The target is a DUF3343 domain-containing protein from Romboutsia.

Target sequence: MNEMYIVSFNSTHHAIRLDKLLSEASVRATTLPTPREITASCGISIRFLYDDIDKVKNTLIENSVEYKGIYKITRLENGSKKVENID

Starting nanobody sequence, numbered sequentially along the chain: QVQLVESGGGLVQAGGTLKLSCAASGSNPIFNEMAWYRQAPGKQRELVASIRALGHITYADSVKGRFTISKDNAENTLYLRMNSLKPEDTAVYYCKASRFADWEDYEYWGQGTQVTVSS

Folding the sequences together gives this model.
């Protein structure tokens, strides 16, 4: 698999809120450190499957979860990464 | 390879208590979610309880207040304490663990442990 989808956060509190809400909705998700290609500072992101993007977006909006952005990250064969803001 | 081994199942009378364990063997990977599922004869496998790496816990409505999921991170072992057991809880109980970090997308299942609750 050479692509993944994440929601990035500046706040650990909001990342924890989204993780809980997605767990309750049986949406597959996990936390990971925000890739350095997105921010130089420490950050938390939540990975989800693209098929769930509408559910994730609706959850963020309906629950007023603050987030930095939504990104598609593609791993290239040379090991570098391509980052696209898809929010 | 990760292997999940359940234990603690058996025969118990209604109203009784059991504690299930699920030990992960092999390298000591970090799982982003672990869960208990169960399957009664002729029924679909259903979620009983889950716990995520950040500590968020979900229970099925049918077991809420009676069952408690917990995880020992030092031993990488998942538990399910089942109180006030009913005949309807009779099923094979399965441990599930997920690795869904970076570009990984793996699920691991145990072989299951039988729980039988007599009236």
């Amino acid at each position: 698999m050479n692509e993944m989808y994440i929601v990035s956060f500046n706040s650990t509190h909001h990342a924890i809120r989204l993780d809980k809400l997605l767990s309750e909705a049986s949406v597959r998700a996990t936390t990971l450190p925000t890739p350095r290609e997105i921010t130089a500072s420490c950050g938390i992101s939540i990975r989800f499957l693209y098929d769930d993007i509408d559910k994730v977006k609706n959850t963020l909006i309906e629950n007023s979860v603050e987030y930095k952005g939504i990104y598609k990250i593609t791993r290239l064969e040379n090991g570098s990464k391509k980052v696209e803001n898809i929010d | 390879q990760v292997q999940l081994v359940e234990s603690g199942g058996g025969l118990v009378q209604a109203g009784g208590t059991l504690k299930l364990s699920c030990a992960a063997s092999g390298s000591n990977p970090i799982f982003n979610e672990m869960a208990w599922y169960r399957q009664a004869p002729g029924k679909q496998r259903e979620l009983v309880a889950s716990i995520r790496a950040l500590g968020h816990i979900t229970y099925a409505d049918s077991v809420k207040g009676r069952f408690t999921i917990s995880k020992d991170n030092a031993e990488n072992t998942l538990y399910l304490r089942m109180n006030s057991l009913k005949p309807e809880d009779t099923a094979v109980y399965y441990c599930k663990a997920s690795r869904f970090a970076d570009w990984e997308d793996y699920e691991y299942w145990g072989q299951g442990t039988q729980v039988t609750v007599s009236s």

All structures here are computed models, and all binding outcomes are predictions drawn from them rather than measurements.

## Trial 1: Position 52

If the binder undergoes the mutation R to M at position 52, in CDR2, its complex with the target is predicted to form less readily. R52 makes a salt bridge with target D19, lies against S23 and A29, and hydrogen-bonds to the backbone of V27 and A29. The variant cannot be placed reliably, but methionine offers length without charge or hydrogen-bond donors, which probably explains the loss.

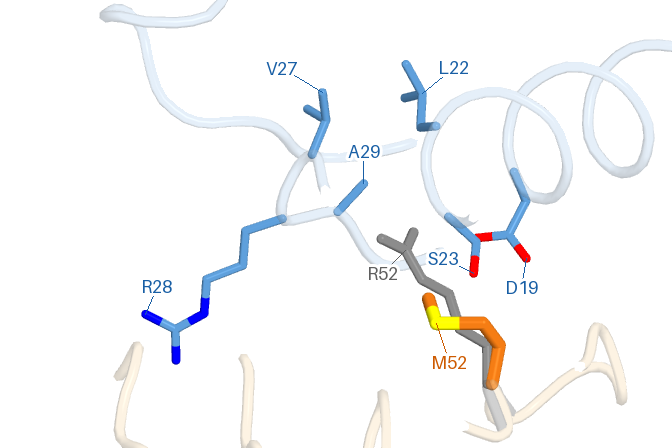
R to M at position 52 is overlaid on the earlier pose, with the old side chain gray, the new one orange, and target residues including D19, S23, V27 and A29 blue. Each close-up shows one of several predicted models, with close polar atoms joined by dashes; the description keeps to bonds found in a majority of the models.

## Trial 2: Position 98

With S to N at position 98, in CDR3, the predicted hold on the target is neither firmer nor looser than that of the starting design. Serine only grazes target R28, whereas the larger asparagine rests against it. The added contact brings no evident benefit, and serine stays.

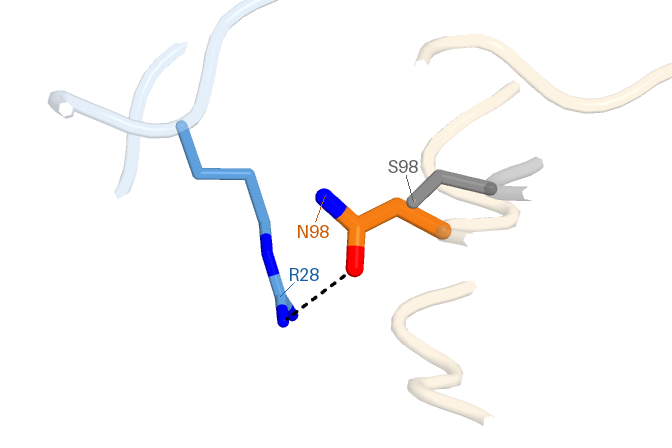
S to N at position 98 is shown beside target R28.

## Trial 3: Position 56

Changing H to A at position 56, in CDR2, does essentially nothing to predicted binding. Histidine hydrogen-bonds to the backbone of target I16 and touches D19 and K20, all in a helical stretch. Alanine keeps only the K20 contact, so the ring's interactions appear dispensable. The starting design remains the best design so far.

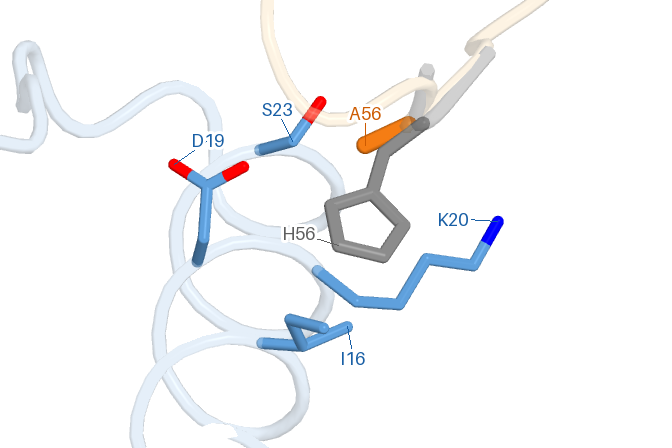
H to A at position 56 is shown with target I16, D19, K20 and S23.

## Trial 4: Position 53

With A to I at position 53, in CDR2, the complex is expected to form more readily. Alanine has no consistent partner, while isoleucine just reaches T30 on a target strand. Elsewhere, binder R52 gains a hydrogen bond to the backbone of target D19, binder F100 gains a backbone hydrogen bond to target R47, and binder L54 loses its contact with D19. The benefit may come more from these adjustments than from isoleucine's own light touch. I53 is carried forward.

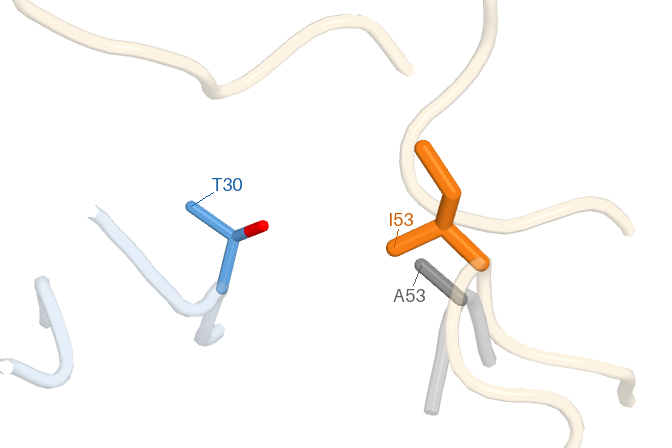
A to I at position 53 is shown beside target T30.

## Trial 5: Position 54

Judged against the best design so far, the variant with L to R at position 54 has a looser predicted hold. This CDR2 leucine sits against target T31, and the arginine variant yields no dependable pose. A long, charged side chain may be a poor substitute for compact nonpolar packing, even with the acidic target D19 nearby.

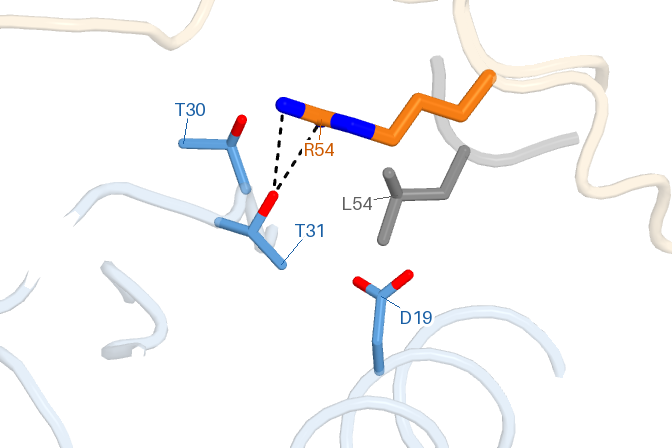
L to R at position 54 is shown with target D19, T30 and T31.

## Trial 6: Positions 105, 106 and 107

Three CDR3 mutations, D to S at position 105, Y to R at position 106 and E to D at position 107, together reduce predicted binding. All three face target R28. Position 105 trades its salt bridge for a hydrogen bond, position 106 loses a backbone hydrogen bond, and position 107 keeps its salt bridge but loses its packing.

Binder R52, T58 and F100 also lose hydrogen bonds. A less acidic loop may suit the target arginine less well, but no single mutation can be blamed.

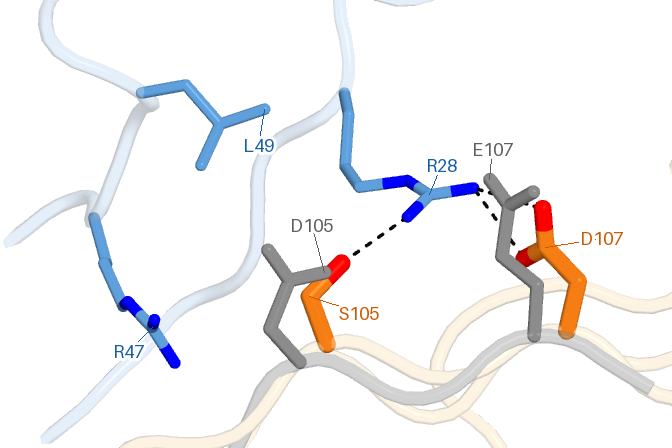
D to S at position 105 and E to D at position 107 are shown with target R28, R47 and L49.

## Trial 7: Position 103

If the binder undergoes W to K at position 103, in CDR3, the complex is predicted to form much less readily. Tryptophan spreads across target N2, E3, M4, I73, R75 and K81 and hydrogen-bonds to the backbone of N2. No trustworthy pose emerges with lysine. Its slender chain presumably cannot replace the broad indole surface, and its charge may be unwelcome near R75 and K81.

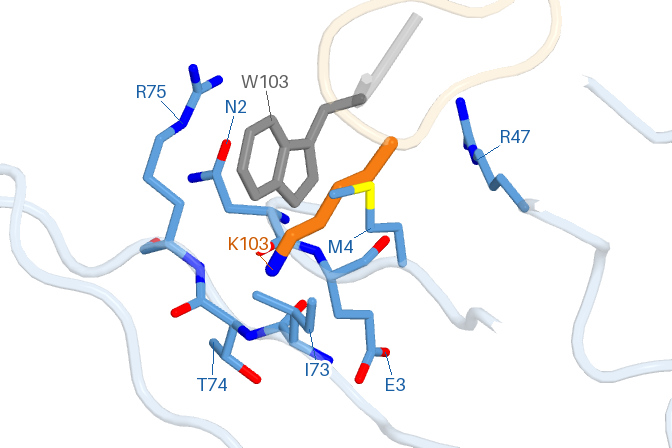
W to K at position 103 is overlaid on the earlier pose, among target residues including N2, E3, M4, I73 and R75.

## Trial 8: Position 107

With E to N at position 107, the modelled hold on the target is firmer than that of the best design so far. Glutamate lies against target R28 and forms a salt bridge with it, while the shorter, neutral asparagine makes a hydrogen bond instead. These contacts do not readily explain the gain, although salt bridges do not always repay the cost of stripping water from their charges. N107 is carried forward with I53.

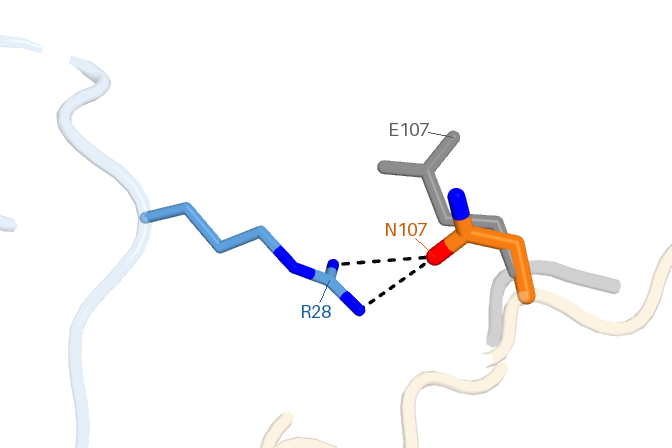
E to N at position 107 is shown beside target R28.

## Trial 9: Position 98

The computed effect of S to Q at position 98 is to reduce binding. In the best design so far, S98 now hydrogen-bonds to target R28, and glutamine merely leans on that residue. Losing the bond may outweigh both the new packing and the relief of a close approach between two positive charges, binder K96 and target R28. When asparagine proves neutral in trial 2, serine has no such bond to lose.

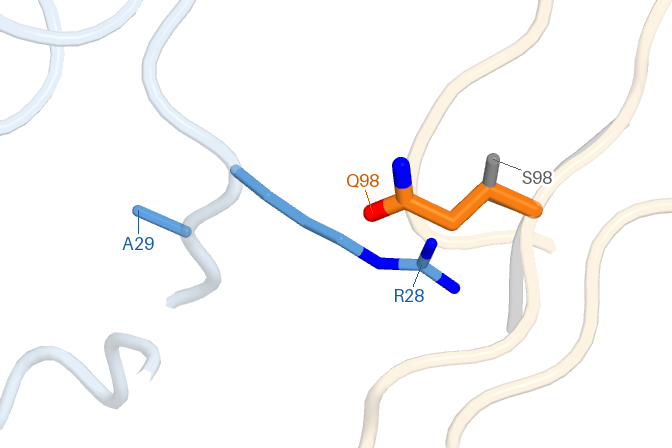
S to Q at position 98 is shown with target R28 and A29.

## Trial 10: Positions 52, 102 and 105

With R to G at position 52, D to E at position 102 and D to G at position 105, the complex is expected to form far less readily. Beforehand, binder R52 and D105 form salt bridges with target D19 and R28 respectively, and binder D102 has a backbone hydrogen bond to target R47. The variant's placement is uncertain. Glycine can supply neither bridge and may loosen both loops, though the individual effects cannot be separated.

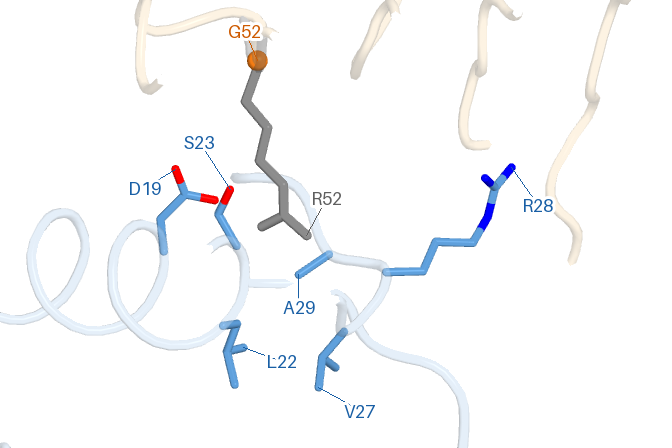
R to G at position 52 is overlaid on the earlier pose, near target D19, S23, V27 and A29.

## Trial 11: Position 100

Judged against the best design so far, the variant with F to Y at position 100 has a much looser predicted hold. This CDR3 phenylalanine nestles among target R28, A29, T30, R47, F48 and L49, with a backbone hydrogen bond to R47. Tyrosine adds only a hydroxyl, yet the variant has no well-defined pose. The site may lack either room or a hydrogen-bonding partner for that group.

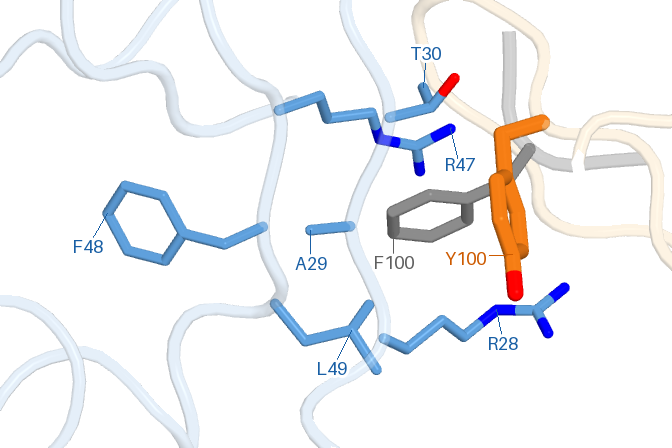
F to Y at position 100 is overlaid on the earlier pose, with target R28, A29, T30, R47, F48 and L49.

## Trial 12: Position 54

Changing L to Y at position 54 sharply reduces predicted binding. Leucine rests on target T31, which tyrosine only brushes, and binder N32 stops packing against target T30. New contacts from binder R99 to target R28 and from binder W103 to target I73 do not compensate. The rigid, bulky ring probably fits this surface less well than leucine does.

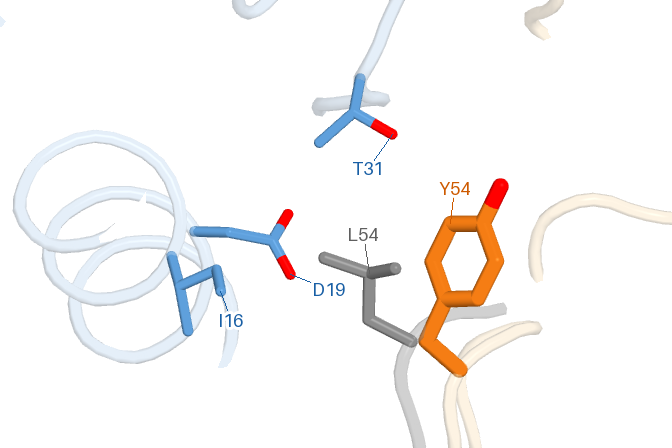
L to Y at position 54 is shown with target I16, D19 and T31.

## Trial 13: Position 54

If the binder undergoes L to V at position 54, the complex is predicted to form much less readily. Valine loses target T31 and makes only glancing contact with D19. Binder W103 gains contact with target I73, but binder N32 loses packing, and S98 and F100 lose hydrogen bonds. Since valine is also nonpolar, leucine's reach and shape seem to matter as well as its hydrophobicity.

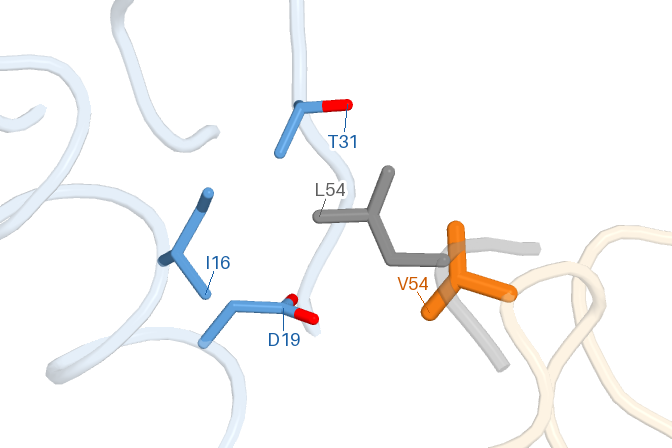
L to V at position 54 is shown with target I16, D19 and T31.

## Trial 14: Positions 52, 56 and 100

With R to V at position 52, H to K at position 56 and F to Y at position 100, the predicted hold is far looser than that of the best design so far. The new contacts cannot be assigned with confidence. Valine cannot reproduce arginine's salt bridge to target D19, and lysine replaces a histidine that now lies along target K20, S23 and E24. Tyrosine at position 100 is already very costly alone, so what the other mutations add is unclear.

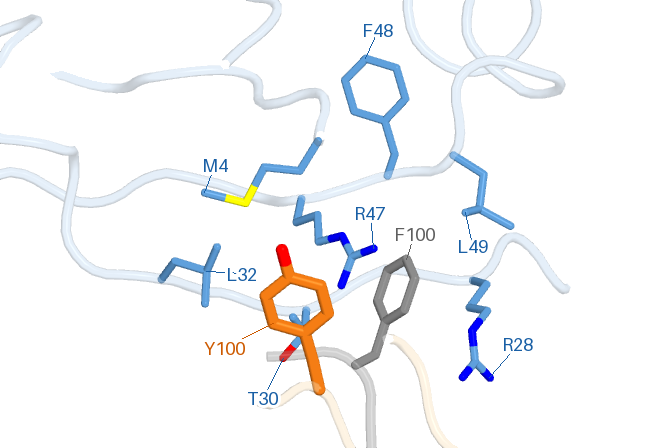
F to Y at position 100 is overlaid on the earlier pose, among target residues including M4, R28, T30, R47 and L49.

## Trial 15: Positions 54, 58 and 101

Together, L to N at position 54, T to I at position 58 and A to L at position 101 greatly reduce computed binding. In CDR2, N54 exchanges packing on target T31 for a hydrogen bond to D19, while I58 exchanges a hydrogen bond to target S23 for packing. In CDR3, L101 loses alanine's faint contacts with target T30, L32 and R47.

Among other changes, binder D102 gains a salt bridge with target R75, while binder N32 and R52 lose hydrogen bonds. The result fits a preference for L54 without isolating it.

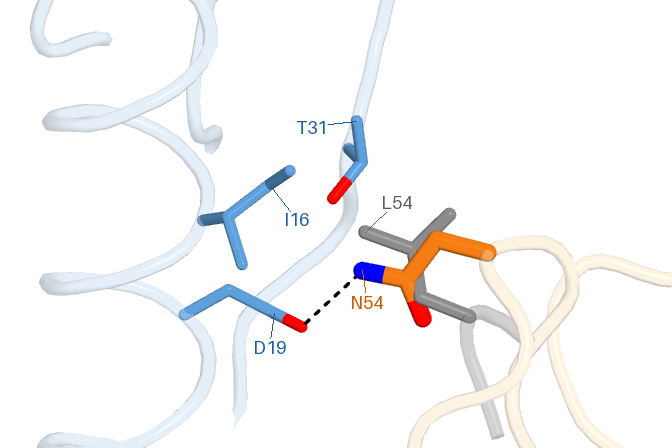
L to N at position 54 is shown with target I16, D19 and T31.

## Trial 16: Positions 52, 56 and 98

With R to I at position 52, H to Y at position 56 and S to W at position 98, the complex is expected to form far less readily. The original residues provide, respectively, the salt bridge to target D19, packing along the target helix and a hydrogen bond to target R28. The variant has no convincing pose. Lost charge pairing and added aromatic bulk are both plausible causes.

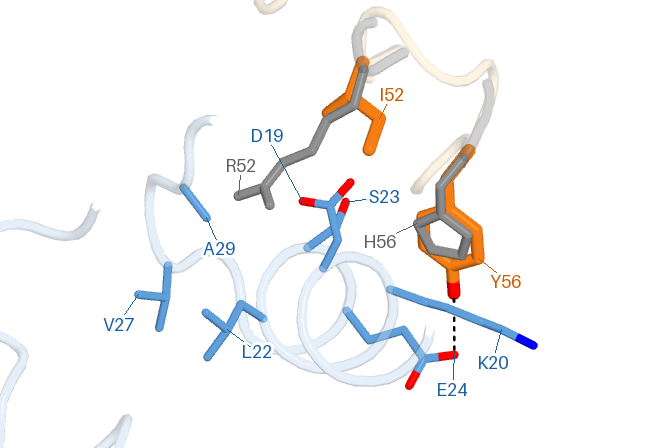
R to I at position 52 and H to Y at position 56 are shown with target residues including D19, K20, S23 and E24.

## Trial 17: Position 32

Judged against the best design so far, the variant with N to Y at position 32, in CDR1, has a much firmer predicted hold. Tyrosine keeps asparagine's packing against target T30 but not its hydrogen bond, and the binder shifts on the target.

Binder I53 now settles against target T31. Binder R52 gains packing with target D19 and a bond to the A29 backbone, giving up S23 and V27, and binder T58 also releases S23. The new seating may account for the gain. Y32 joins I53 and N107.

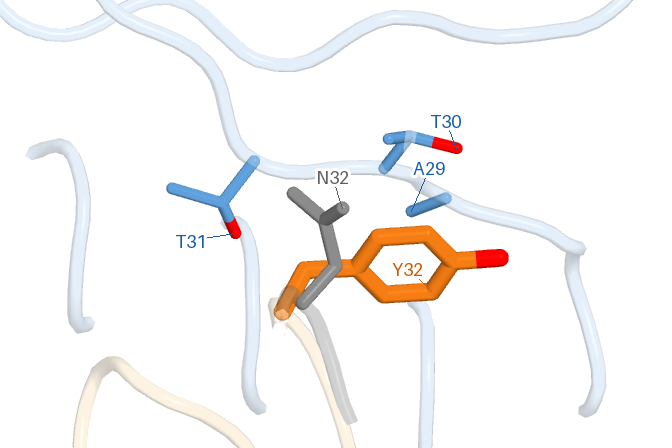
N to Y at position 32 is shown with target A29, T30 and T31, the earlier binder overlaid on the new pose.

## Trial 18: Positions 32, 99 and 107

The combined effect of Y to N at position 32, R to L at position 99 and N to E at position 107 is to improve predicted binding. The restored N32 lies against target T30 and now hydrogen-bonds to the backbone of T31. CDR3 positions 99 and 107 have no steady target partner before or after, while binder H56 and W103 lose contact with target E24 and T74 respectively. These contacts leave the gain largely unexplained. All three mutations are kept.

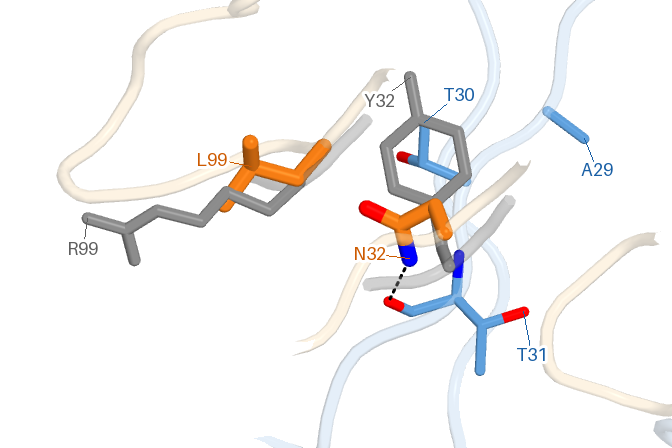
Y to N at position 32 and R to L at position 99 are shown with target A29, T30 and T31.

## What the predictions favor

The best design overall is the one from trial 18: QVQLVESGGGLVQAGGTLKLSCAASGSNPIFNEMAWYRQAPGKQRELVASIRILGHITYADSVKGRFTISKDNAENTLYLRMNSLKPEDTAVYYCKASLFADWEDYEYWGQGTQVTVSS

It is predicted to bind far better than the starting design, with a confidently modelled interface. Because positions 32 and 107 have reverted, only A to I at position 53 and R to L at position 99 remain. L99 alone separates it from the trial 4 design, which suggests an indirect benefit, although the two are not compared directly.

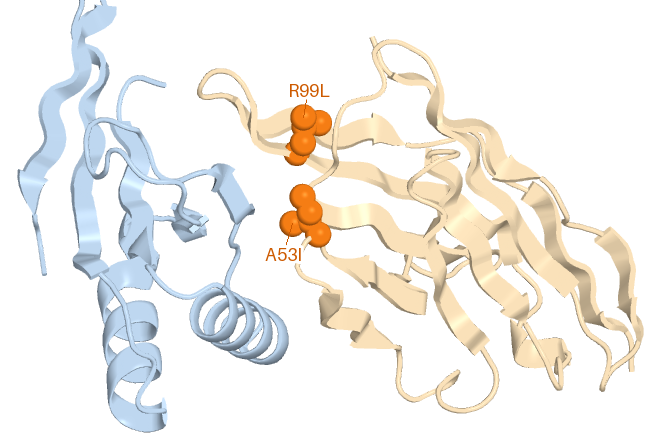
The whole final complex is shown with the target pale blue, the binder pale orange and the side chains that differ from the start as orange spheres.

In CDR2, the predictions favor arginine at position 52, pairing with target D19 and bonding to nearby backbone, and isoleucine over alanine at position 53, against target T31. They favor leucine at position 54, which in the final model spans target A15, I16, D19 and T31. In CDR3, they favor phenylalanine at position 100, against target M4, T30 and R47, and broad tryptophan at position 103, across the target's N-terminal residues, I73, R75 and K81.

Binder positions 32, 56 and 107 allow more freedom, depending on the surrounding sequence. Binder D105 ends up paired with target R47, but is never tested alone. The predictions argue against removing the arginine at position 52, placing a charged, aromatic or shorter residue at 54, adding a hydroxyl at 100, or exchanging the indole at 103 for lysine.